# A Phenylalanine, Three Helices and a Response Regulator

The most distinctive feature of this site is a phenylalanine at the end of a target helix, exposed beside a cysteine and close to a loop that carries two acidic residues. An aromatic ring on a protein's surface offers a binder something greasy to cover, while the acids beside it invite positive charge. The target is a response regulatory domain-containing protein from an unclassified member of Candidatus Omnitrophota. Domains of this family typically take part in signaling through phosphorylation of an aspartate.

Target sequence: MVQMLKKLFGLAKKDNNEAVRKTIITVEDNDVDIKLIKRILERKYNVITAENGEVGLKMIREHKPDLVVLDCAMPVMTGNEMCKIMKQDEALRSIPVLFLTGINTPQNILECFELDAENHLSKPINPKILLAQVDAILLGHETN

The binder is a small protein of three helices.

Starting binder sequence: SEEEKEEKGLRIIRRPVVKYLLQQGSLIKVAKEAESEEDDKTLKEVEELQAFARKRFLKKLKKADLSEETKKEILEMLEAIEKMMAQ

Predicted structure:
């Protein structure tokens, strides 16, 4: 264990942790959920909201966020379809995606996994879980 | 050389390892609080999220350009750390 830690991280590595505030784009068509997600996350993060997949994709291309929080069930363009477009685009596919879903069927969970999503959170949104996953994903994304 | 390939593989897997540990650690903290509150719904969700994150990490480790011995050492290290966090 200790020797593997040394191989992965080194003993003398130090970080300056004064980083610019991370940006999250939340794509969700439900106004109540949009407000809840923003309230949970805006204390620590710069939160941009989009009410549909088309607006979401435009904002993601423009802002290149550090994380996308993405509702699966949206009219016209589902979150899964939007994520597929992101993962097929070389400029966007490295951006982590965290799904929100009202239905956790085995089929949907498999699709999230195949799309390389970071995870999939259940609705109604648990604030502690949302913040915990967002914090973990964004801290892990910074390591070089 | 073999040493250079192994070192590059370790550098590439470092970020996935850190992210995985942060995900598991944060979920363990949520689970401990949910346990004390007898919140079974949250505990079940945490278990599912931990399983998803683990499966995703194992997929990345399987594809990593590392020897099978090194992959085994990484998994043993992660298991030990997760057990310590759960205490």

The phenylalanine is Phe113, its neighbor is Cys112, and the acids are Asp116 and Glu118. Binder helix 2 covers this patch. Helix 1 runs along the target's last helix, including Gln133 and Ala136, and also meets Leu8 and Phe9 near the target's start. Helix 3 reaches Met1 and Met4.

The structures are computed, and so are the outcomes: each comes from comparing how a structure prediction model rates the interfaces, not from a measurement. Each step below tests a change against the incumbent, the best design so far.

## Helix 2 over the Phe113 patch

Step 1 is F52H, in the middle of binder helix 2. Might this variant be expected to bind the target more poorly?

Result: Yes, much poorer binding is predicted, and the incumbent stays. In the incumbent, Phe52 lies against Ile109, Cys112, Phe113, Glu118, Asn119 and His120 of the target. His52 keeps Cys112, Phe113, Asn119 and His120 and gains a hydrogen bond to the backbone of Ala117, but loses Ile109 and Glu118. Histidine is aromatic too, but smaller and more polar, which probably suits this greasy patch less well.

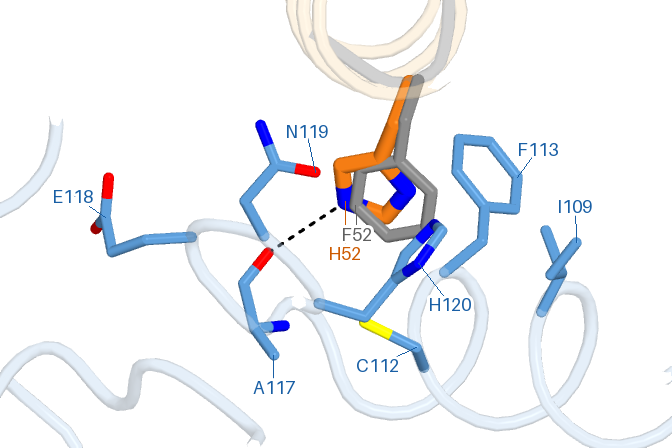
Close-up of F52H with target residues including Cys112, Phe113 and His120 in blue, the old side chain in gray and the new one in orange. Throughout, dashed lines are the polar contacts of just the one model drawn; the discussion ignores those that don't recur across predictions.

Step 2 is R56K, one turn further along helix 2. Would this variant outcompete the incumbent for the target?

Result: Plausibly not; the two are predicted to be evenly matched, and Arg56 stays. Arg56 forms salt bridges with Asp116 and Glu118 and hydrogen bonds to the backbone of Asp116 and Ala117. Lys56 keeps only the Asp116 salt bridge, though it still rests against Ala117 and Glu118. The likely reason for the tie is that lysine preserves the positive charge facing these acids.

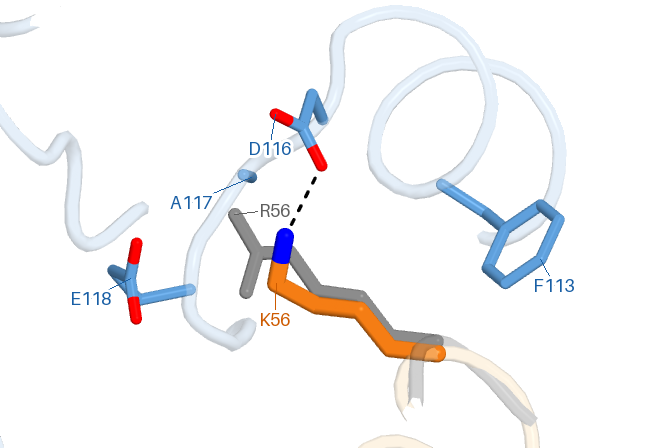
Close-up of R56K beside target residues Phe113, Asp116, Ala117 and Glu118.

Step 3 is L49W, on helix 2 where it faces the target's Asn119 loop and the strand that follows. After this change, how does the binder compare with the incumbent in its binding to the target?

Result: It is predicted to bind far worse, so Leu49 remains. Leu49 sits against Asn119, Leu121 and Ile129, and its own backbone hydrogen-bonds to Asn119. For Trp49 the model settles on no reliable placement, so there are no new contacts to read. Tryptophan is much larger than leucine, and a plausible inference is that the space here cannot take it.

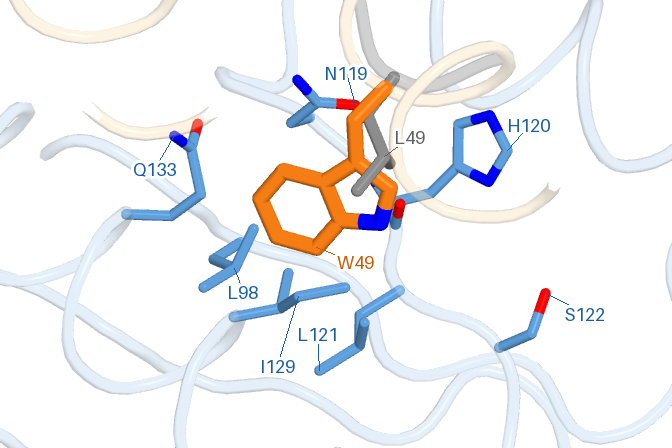
Close-up of L49W with target residues including Asn119, Leu121 and Ile129.

## The target's tail and the Asn119 loop

Step 4 is R15L, on helix 1 near the target's C-terminal tail. Claim: this variant is a better binder than the incumbent. Agree or disagree?

Result: Disagree; predicted binding is about equal, and Arg15 is kept. Arg15 touches His141 of the target and hydrogen-bonds to it. Leu15 gives that up and rests against Gly140 instead. The even outcome suggests that the polar contact with the tail adds little.

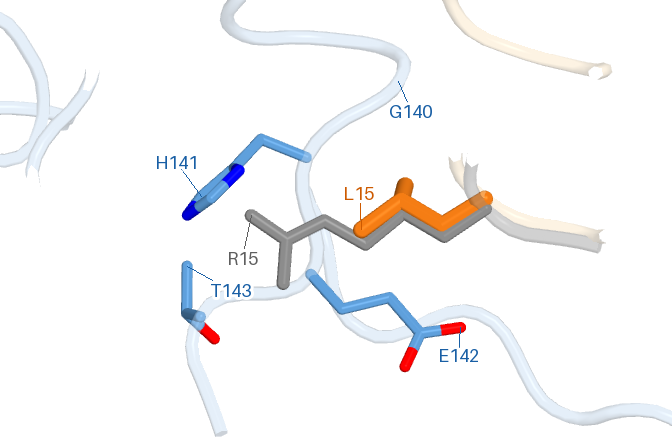
Close-up of R15L beside the target's tail residues Gly140, His141, Glu142 and Thr143.

Step 5 makes two changes on helix 2 together, L49A and R56K. Is the double variant a weaker or stronger partner for the target?

Result: Apparently neither; the prediction is a tie, and neither change is carried forward. Ala49 keeps the backbone hydrogen bond to Asn119 but loses the side-chain contacts with Asn119, Leu121 and Ile129. Lys56 keeps its hydrogen bonds to the backbone of Asp116 and Ala117 and its salt bridge with Asp116, but not the one with Glu118. Elsewhere, Ser26 gains a hydrogen bond to the backbone of Ala132, while Glu45 loses one to the backbone of Ser122. The pair alone cannot show what either change does.

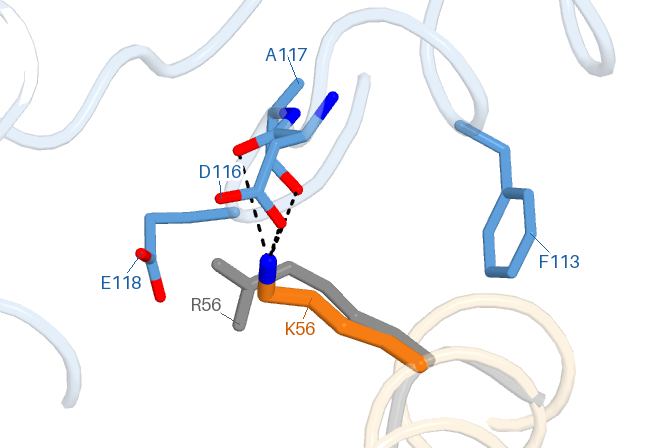
Close-up of R56K, one of the two changes, beside target residues Phe113, Asp116, Ala117 and Glu118.

Step 6 is L49A by itself. In terms of binding, is this variant an improvement or a regression over the incumbent?

Result: An improvement, by the model's prediction, and L49A joins the incumbent. Ala49 again gives up Asn119, Leu121 and Ile129 while its backbone still bonds to Asn119. On helix 1, Gln23 gains a backbone hydrogen bond to Gln133, and Ser26 gains a bond to the backbone of Ala132. Glu45 loses its contacts with Ser122 and Ile129. A smaller side chain may simply fit better here, though the contacts do not settle the matter. Since adding R56K in step 5 brought no gain, lysine at 56 may carry a small cost in this setting.

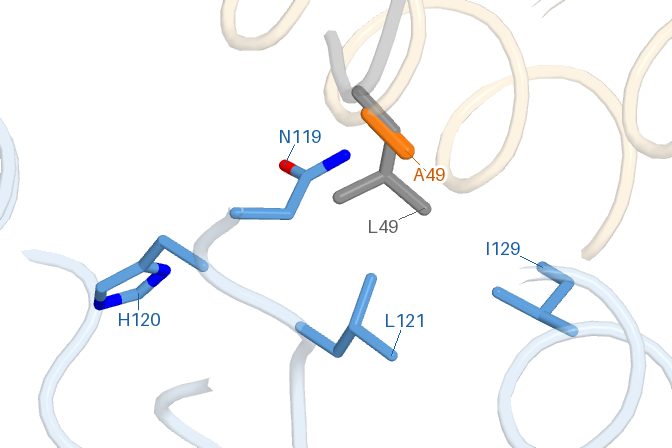
Close-up of L49A with target residues Asn119, His120, Leu121 and Ile129.

Step 7 pairs L10T, near the start of helix 1, with A49I on helix 2. Might this variant be expected to bind the target more poorly?

Result: Yes, poorer binding is predicted, and both changes are dropped. Leu10 touches Lys7 and Leu8 of the target; Thr10 keeps only Lys7. Ile49 regains Asn119, Leu121 and Ile129 and adds Gln133, yet Gln23 loses its backbone hydrogen bond to Gln133. Either change could be responsible. What can be said is that the extra contacts around position 49 do not rescue the pair.

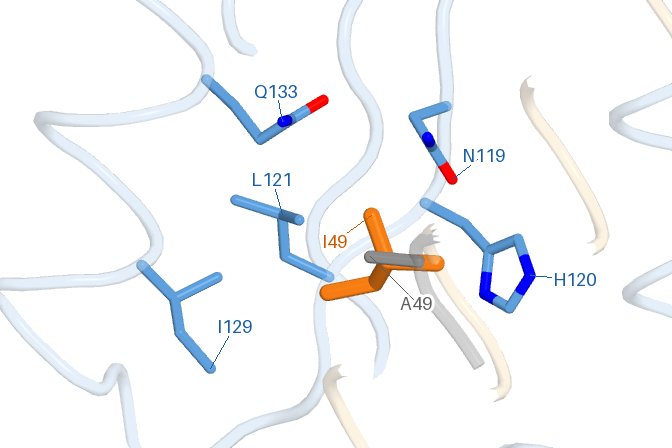
Close-up of A49I, one of the two changes, with target residues including Asn119, Leu121 and Gln133.

## Helix 1 along Gln133, Ala136 and Lys128

Step 8 combines K19R and Q23V, one turn apart on helix 1. Would this variant outcompete the incumbent for the target?

Result: Plausibly not; the two look evenly matched in the prediction, and Lys19 and Gln23 stay. Lys19 forms a salt bridge with Glu118, whereas Arg19 turns to Gly140 and His141, with a hydrogen bond to the backbone of Gly140. Gln23 holds Gln133 through hydrogen bonds, which Val23 replaces with faint contacts around Gln133, Ala136 and Ile137. Gains and losses may cancel, but the pair does not show how each change fares alone.

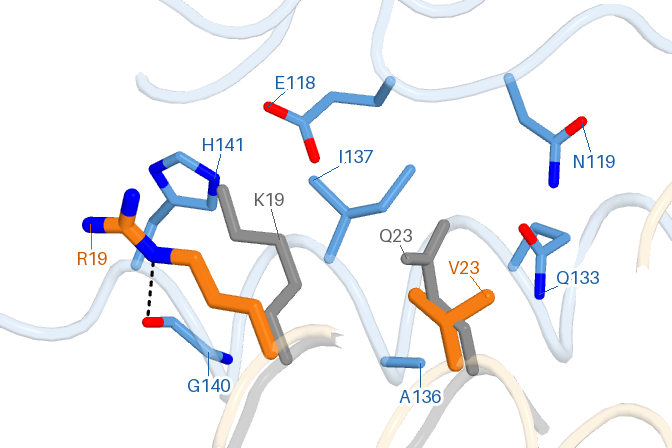
Close-up of K19R and Q23V with target residues including Glu118, Gln133 and Gly140.

Step 9 is L22Q, on the side of helix 1 that faces the target's last helix. How does the binder now compare with the incumbent in its binding to the target?

Result: It is predicted to bind worse, and Leu22 is retained. Both Leu22 and Gln22 lie against Ala136 and Leu139, so the contact list at this position is unchanged. The chemistry is not: glutamine probably pays a price for placing a polar group against two nonpolar side chains.

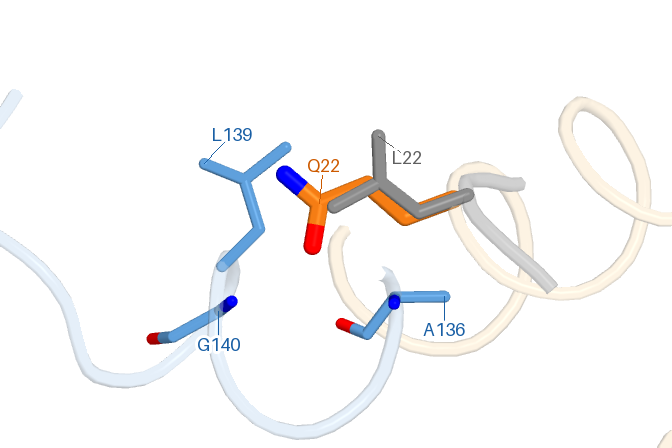
Close-up of L22Q beside target residues Ala136, Leu139 and Gly140.

Step 10 is E33I, further along helix 1. Claim: this variant is a better binder than the incumbent. Agree or disagree?

Result: Disagree; it is predicted to bind far worse, and Glu33 stays. Glu33 forms a salt bridge with the target's Lys128. The model gives Ile33 no dependable position, so its contacts cannot be read. Isoleucine has no charge to offer a lysine, which probably accounts for part of the loss.

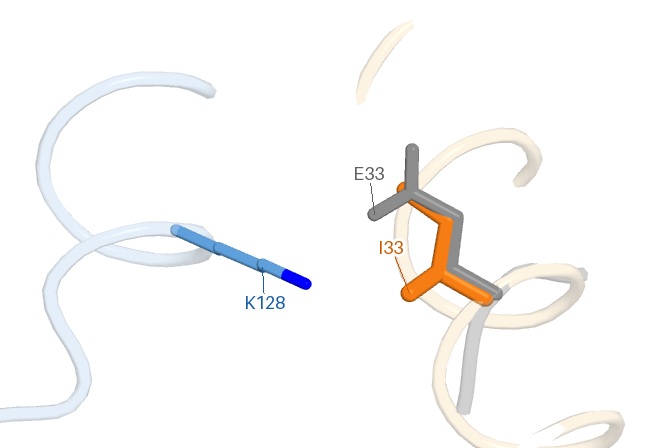
Close-up of E33I near target residue Lys128, with the variant laid onto the earlier design's pose.

## Back to Phe113, then the flanks of helix 1

Step 11 is F52V, returning to the middle of helix 2. Is this variant a weaker or stronger partner for the target?

Result: Much weaker, according to the prediction, so Phe52 holds its place. Val52 still meets Phe113, Asn119 and His120 but loses Ile109, Cys112, Ala117 and Glu118. Nearby, Arg56 loses its salt bridges with Asp116 and Glu118. Valine is nonpolar, as the patch seems to want, but is probably too small to cover it.

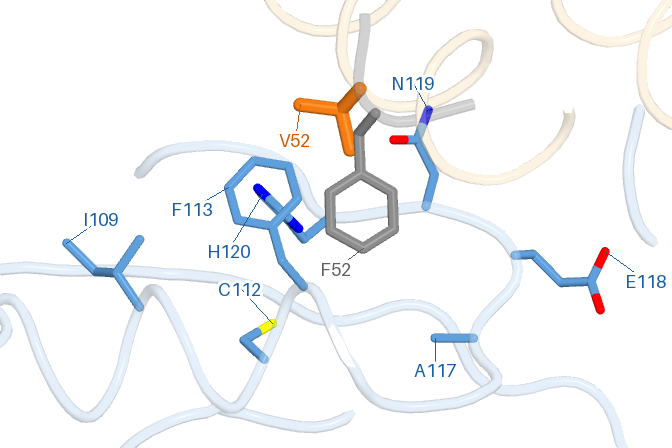
Close-up of F52V with target residues including Ile109, Cys112, Phe113 and His120.

Step 12 pairs R15Y on helix 1 with I81L on helix 3. In terms of binding, is this variant an improvement or a regression over the incumbent?

Result: Neither; it is predicted to perform on par, and both changes are set aside. Arg15 rests against His141 and Asn144, and Tyr15 keeps only Asn144. Ile81 makes slight contact with Met1 and Leu5, while Leu81 sits more firmly against Met1. As with R15L, losing contact at the tail brings no visible penalty, though here a second change came with it.

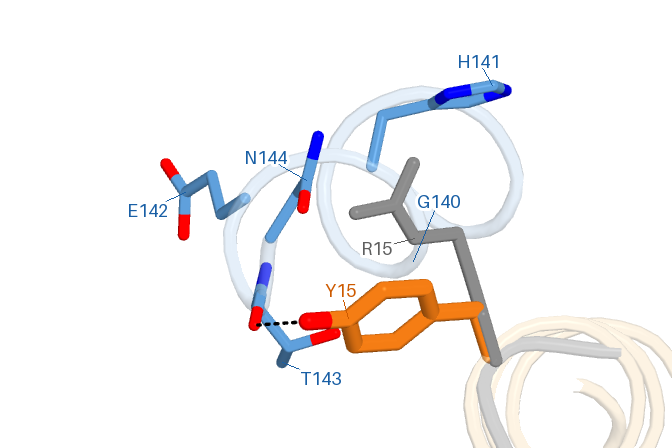
Close-up of R15Y, one of the two changes, with target residues including Gly140, His141 and Asn144.

Step 13 is L27Q, on helix 1 opposite Gln133. Might this variant be expected to bind the target more poorly?

Result: Yes, poorer binding is predicted, and Leu27 stays. Leu27 rests against Gln133. Gln27 touches Ile129, Ala132 and Gln133 only lightly, and neighboring Gln23 loses its hydrogen bonds to Gln133. Glu45 gains contacts with Ser122 and Ile129, evidently without making up the difference. The loss of a nonpolar side chain is a likely contributor.

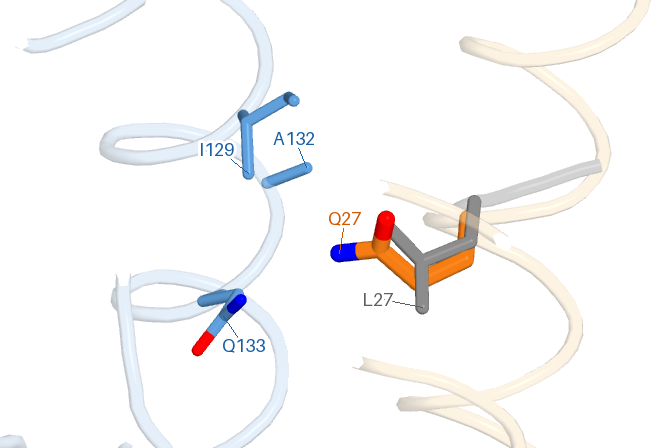
Close-up of L27Q beside target residues Ile129, Ala132 and Gln133.

Step 14 is V17K, on helix 1 near the target's Leu8 and Phe9. Would this variant outcompete the incumbent for the target?

Result: Plausibly not; the prediction puts them level, and Val17 is kept. Val17 makes only glancing contact with Leu8 and Phe9, and Lys17 makes no lasting contact at all. Leu10 also loses Lys7, and Arg14 loses Leu8 and Phe9. Because the valine was hardly engaged, there was probably little to lose at position 17 itself.

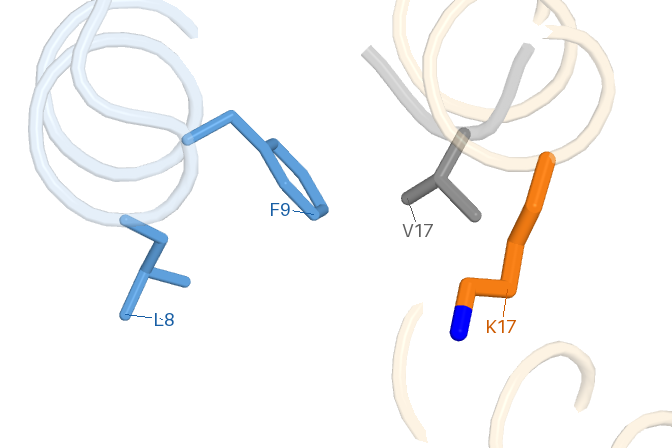
Close-up of V17K beside target residues Leu8 and Phe9.

Step 15 pairs K19L on helix 1 with A53V on helix 2. After these changes, how does the binder compare with the incumbent in its binding to the target?

Result: It is predicted to bind better, and both changes are carried forward. Lys19 gives up its salt bridge with Glu118 and its contact with Gly140; Leu19 rests against His141. Val53 brushes Glu118, Asn119 and Gln133, where Ala53 only grazed Asn119. Gln23 also reaches Ile137, and Glu37 gains a salt bridge with Lys128. Added nonpolar surface may help, but the credit cannot be divided between the two changes.

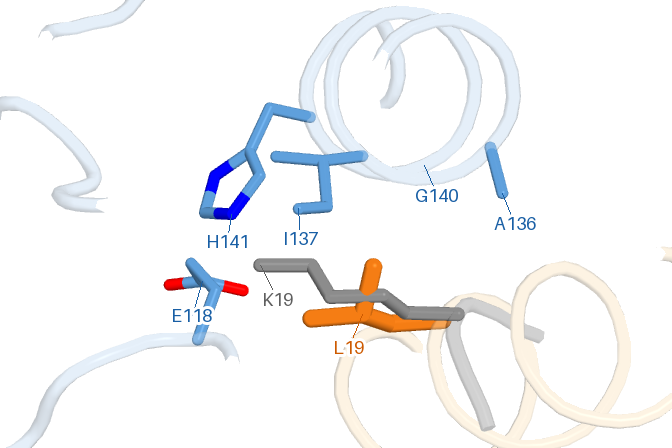
Close-up of K19L, one of the two changes, with target residues including Glu118, Gly140 and His141.

## Asn119, the tail and Phe113 once more

Step 16 is A49N, back at the Asn119 loop. Claim: this variant is a better binder than the incumbent. Agree or disagree?

Result: Disagree; predicted binding is about equal, and Ala49 remains. Ala49 uses its backbone to hydrogen-bond to Asn119, whereas the side chain of Asn49 bonds to the backbone of His120. Glu45 trades its hydrogen bond to Asn126 for contacts with Ser122 and Ile129. One polar contact appears to stand in for another.

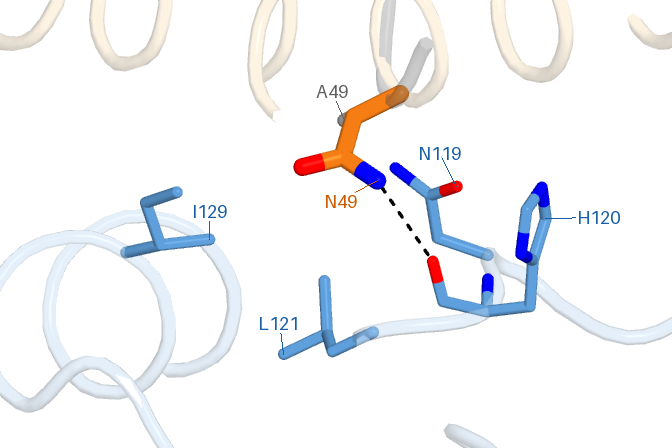
Close-up of A49N with target residues Asn119, His120, Leu121 and Ile129.

Step 17 combines L19V and S26A, both on helix 1. Is this variant a weaker or stronger partner for the target?

Result: Apparently neither; the model predicts a tie, and the incumbent is unchanged. Leu19 touches His141, while Val19 touches Gly140. Ser26 hydrogen-bonds to Gln133 and to the backbone of Ala132; Ala26 loses both bonds but still rests against Ala132. Those bonds may matter little, unless the valine offsets their loss.

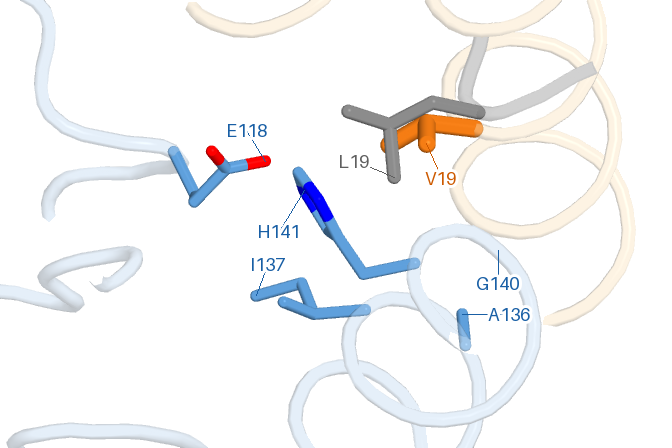
Close-up of L19V, one of the two changes, with target residues including Glu118, Gly140 and His141.

Step 18 is F52K, again in the middle of helix 2. In terms of binding, is this variant an improvement or a regression over the incumbent?

Result: A large regression is predicted, and Phe52 stays. Lys52 hydrogen-bonds to His120, both side chain and backbone, but loses the contacts with Ile109, Cys112, Phe113, Ala117, Glu118 and Asn119. Ala49 also loses its backbone bond to Asn119. A charged, flexible chain is probably a poor cover for a nonpolar patch, even with acids nearby.

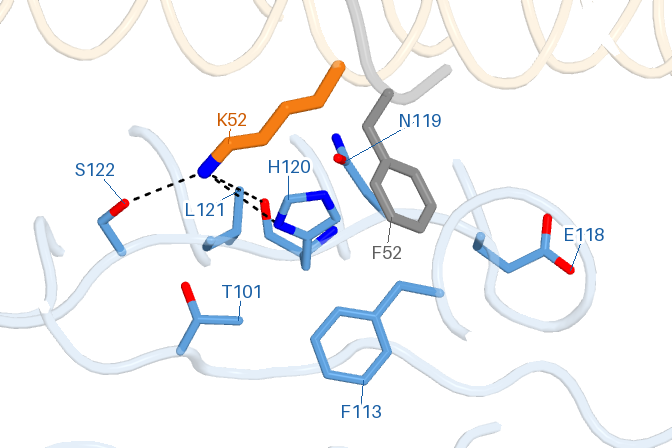
Close-up of F52K with target residues including Phe113, Asn119 and His120.

Step 19 is K59R, further along helix 2. Might this variant be expected to bind the target more poorly?

Result: No; predicted binding is similar, and Lys59 is kept. Both side chains lie against Phe113. Arg59 adds a hydrogen bond to the backbone of Phe113 and a salt bridge with Asp116. Arg56 already pairs with Asp116, so the second positive charge may be largely redundant.

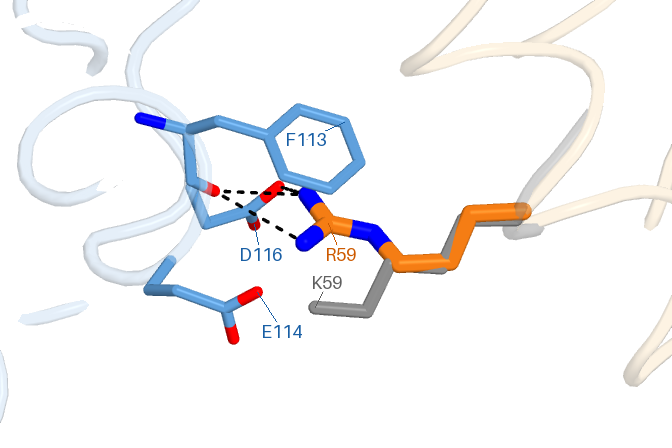
Close-up of K59R beside target residues Phe113, Glu114 and Asp116.

## The finished complex

The overall best is the design from step 15, which carries L49A, K19L and A53V. It is predicted to bind far better than the starting design, and its interface is modelled with confidence. Whether it binds in reality is unknown.

Final binder sequence: SEEEKEEKGLRIIRRPVVLYLLQQGSLIKVAKEAESEEDDKTLKEVEEAQAFVRKRFLKKLKKADLSEETKKEILEMLEAIEKMMAQ

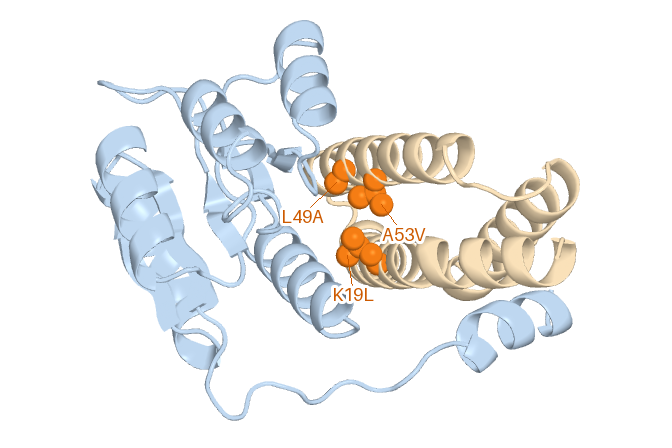
The whole final complex, with the target in pale blue, the binder in pale orange and the side chains that differ from the start as orange spheres.

## What this target wants from a binder

The predictions favor, above all, a large nonpolar aromatic at position 52 to cover Phe113, Cys112 and Ile109. Histidine, valine and lysine each fall far short there, so neither ring, greasiness nor length is enough alone. Around that core, the acids Asp116 and Glu118 favor a positive charge at position 56. Arginine is the safer choice, since lysine ties with it in one setting and may cost a little in another.

Position 49, beside Asn119, favors a small side chain. Alanine beats leucine, asparagine matches alanine, and tryptophan is far worse. Isoleucine also loses, though it was tried only alongside L10T. More contacts at this spot do not mean better predicted binding.

Along helix 1, the predictions favor leucine at positions 22 and 27, facing Ala136, Leu139 and Gln133, over polar glutamine. Position 33 favors an acidic residue to pair with Lys128, and isoleucine there is best avoided. Leucine at 19 and valine at 53 came together, so their shared gain supports the pair rather than either one.

Positions 15, 17 and 59 look forgiving, which makes them poor places to seek large gains. Helix 3 remains mostly untested, including Met77, which sits among Met1, Met4, Leu5 and Leu8. The overall picture is a greasy aromatic center with matched charges at its rim, and the changes to avoid are those that shrink or charge position 52, crowd position 49, or put polar groups where helix 1 needs leucine.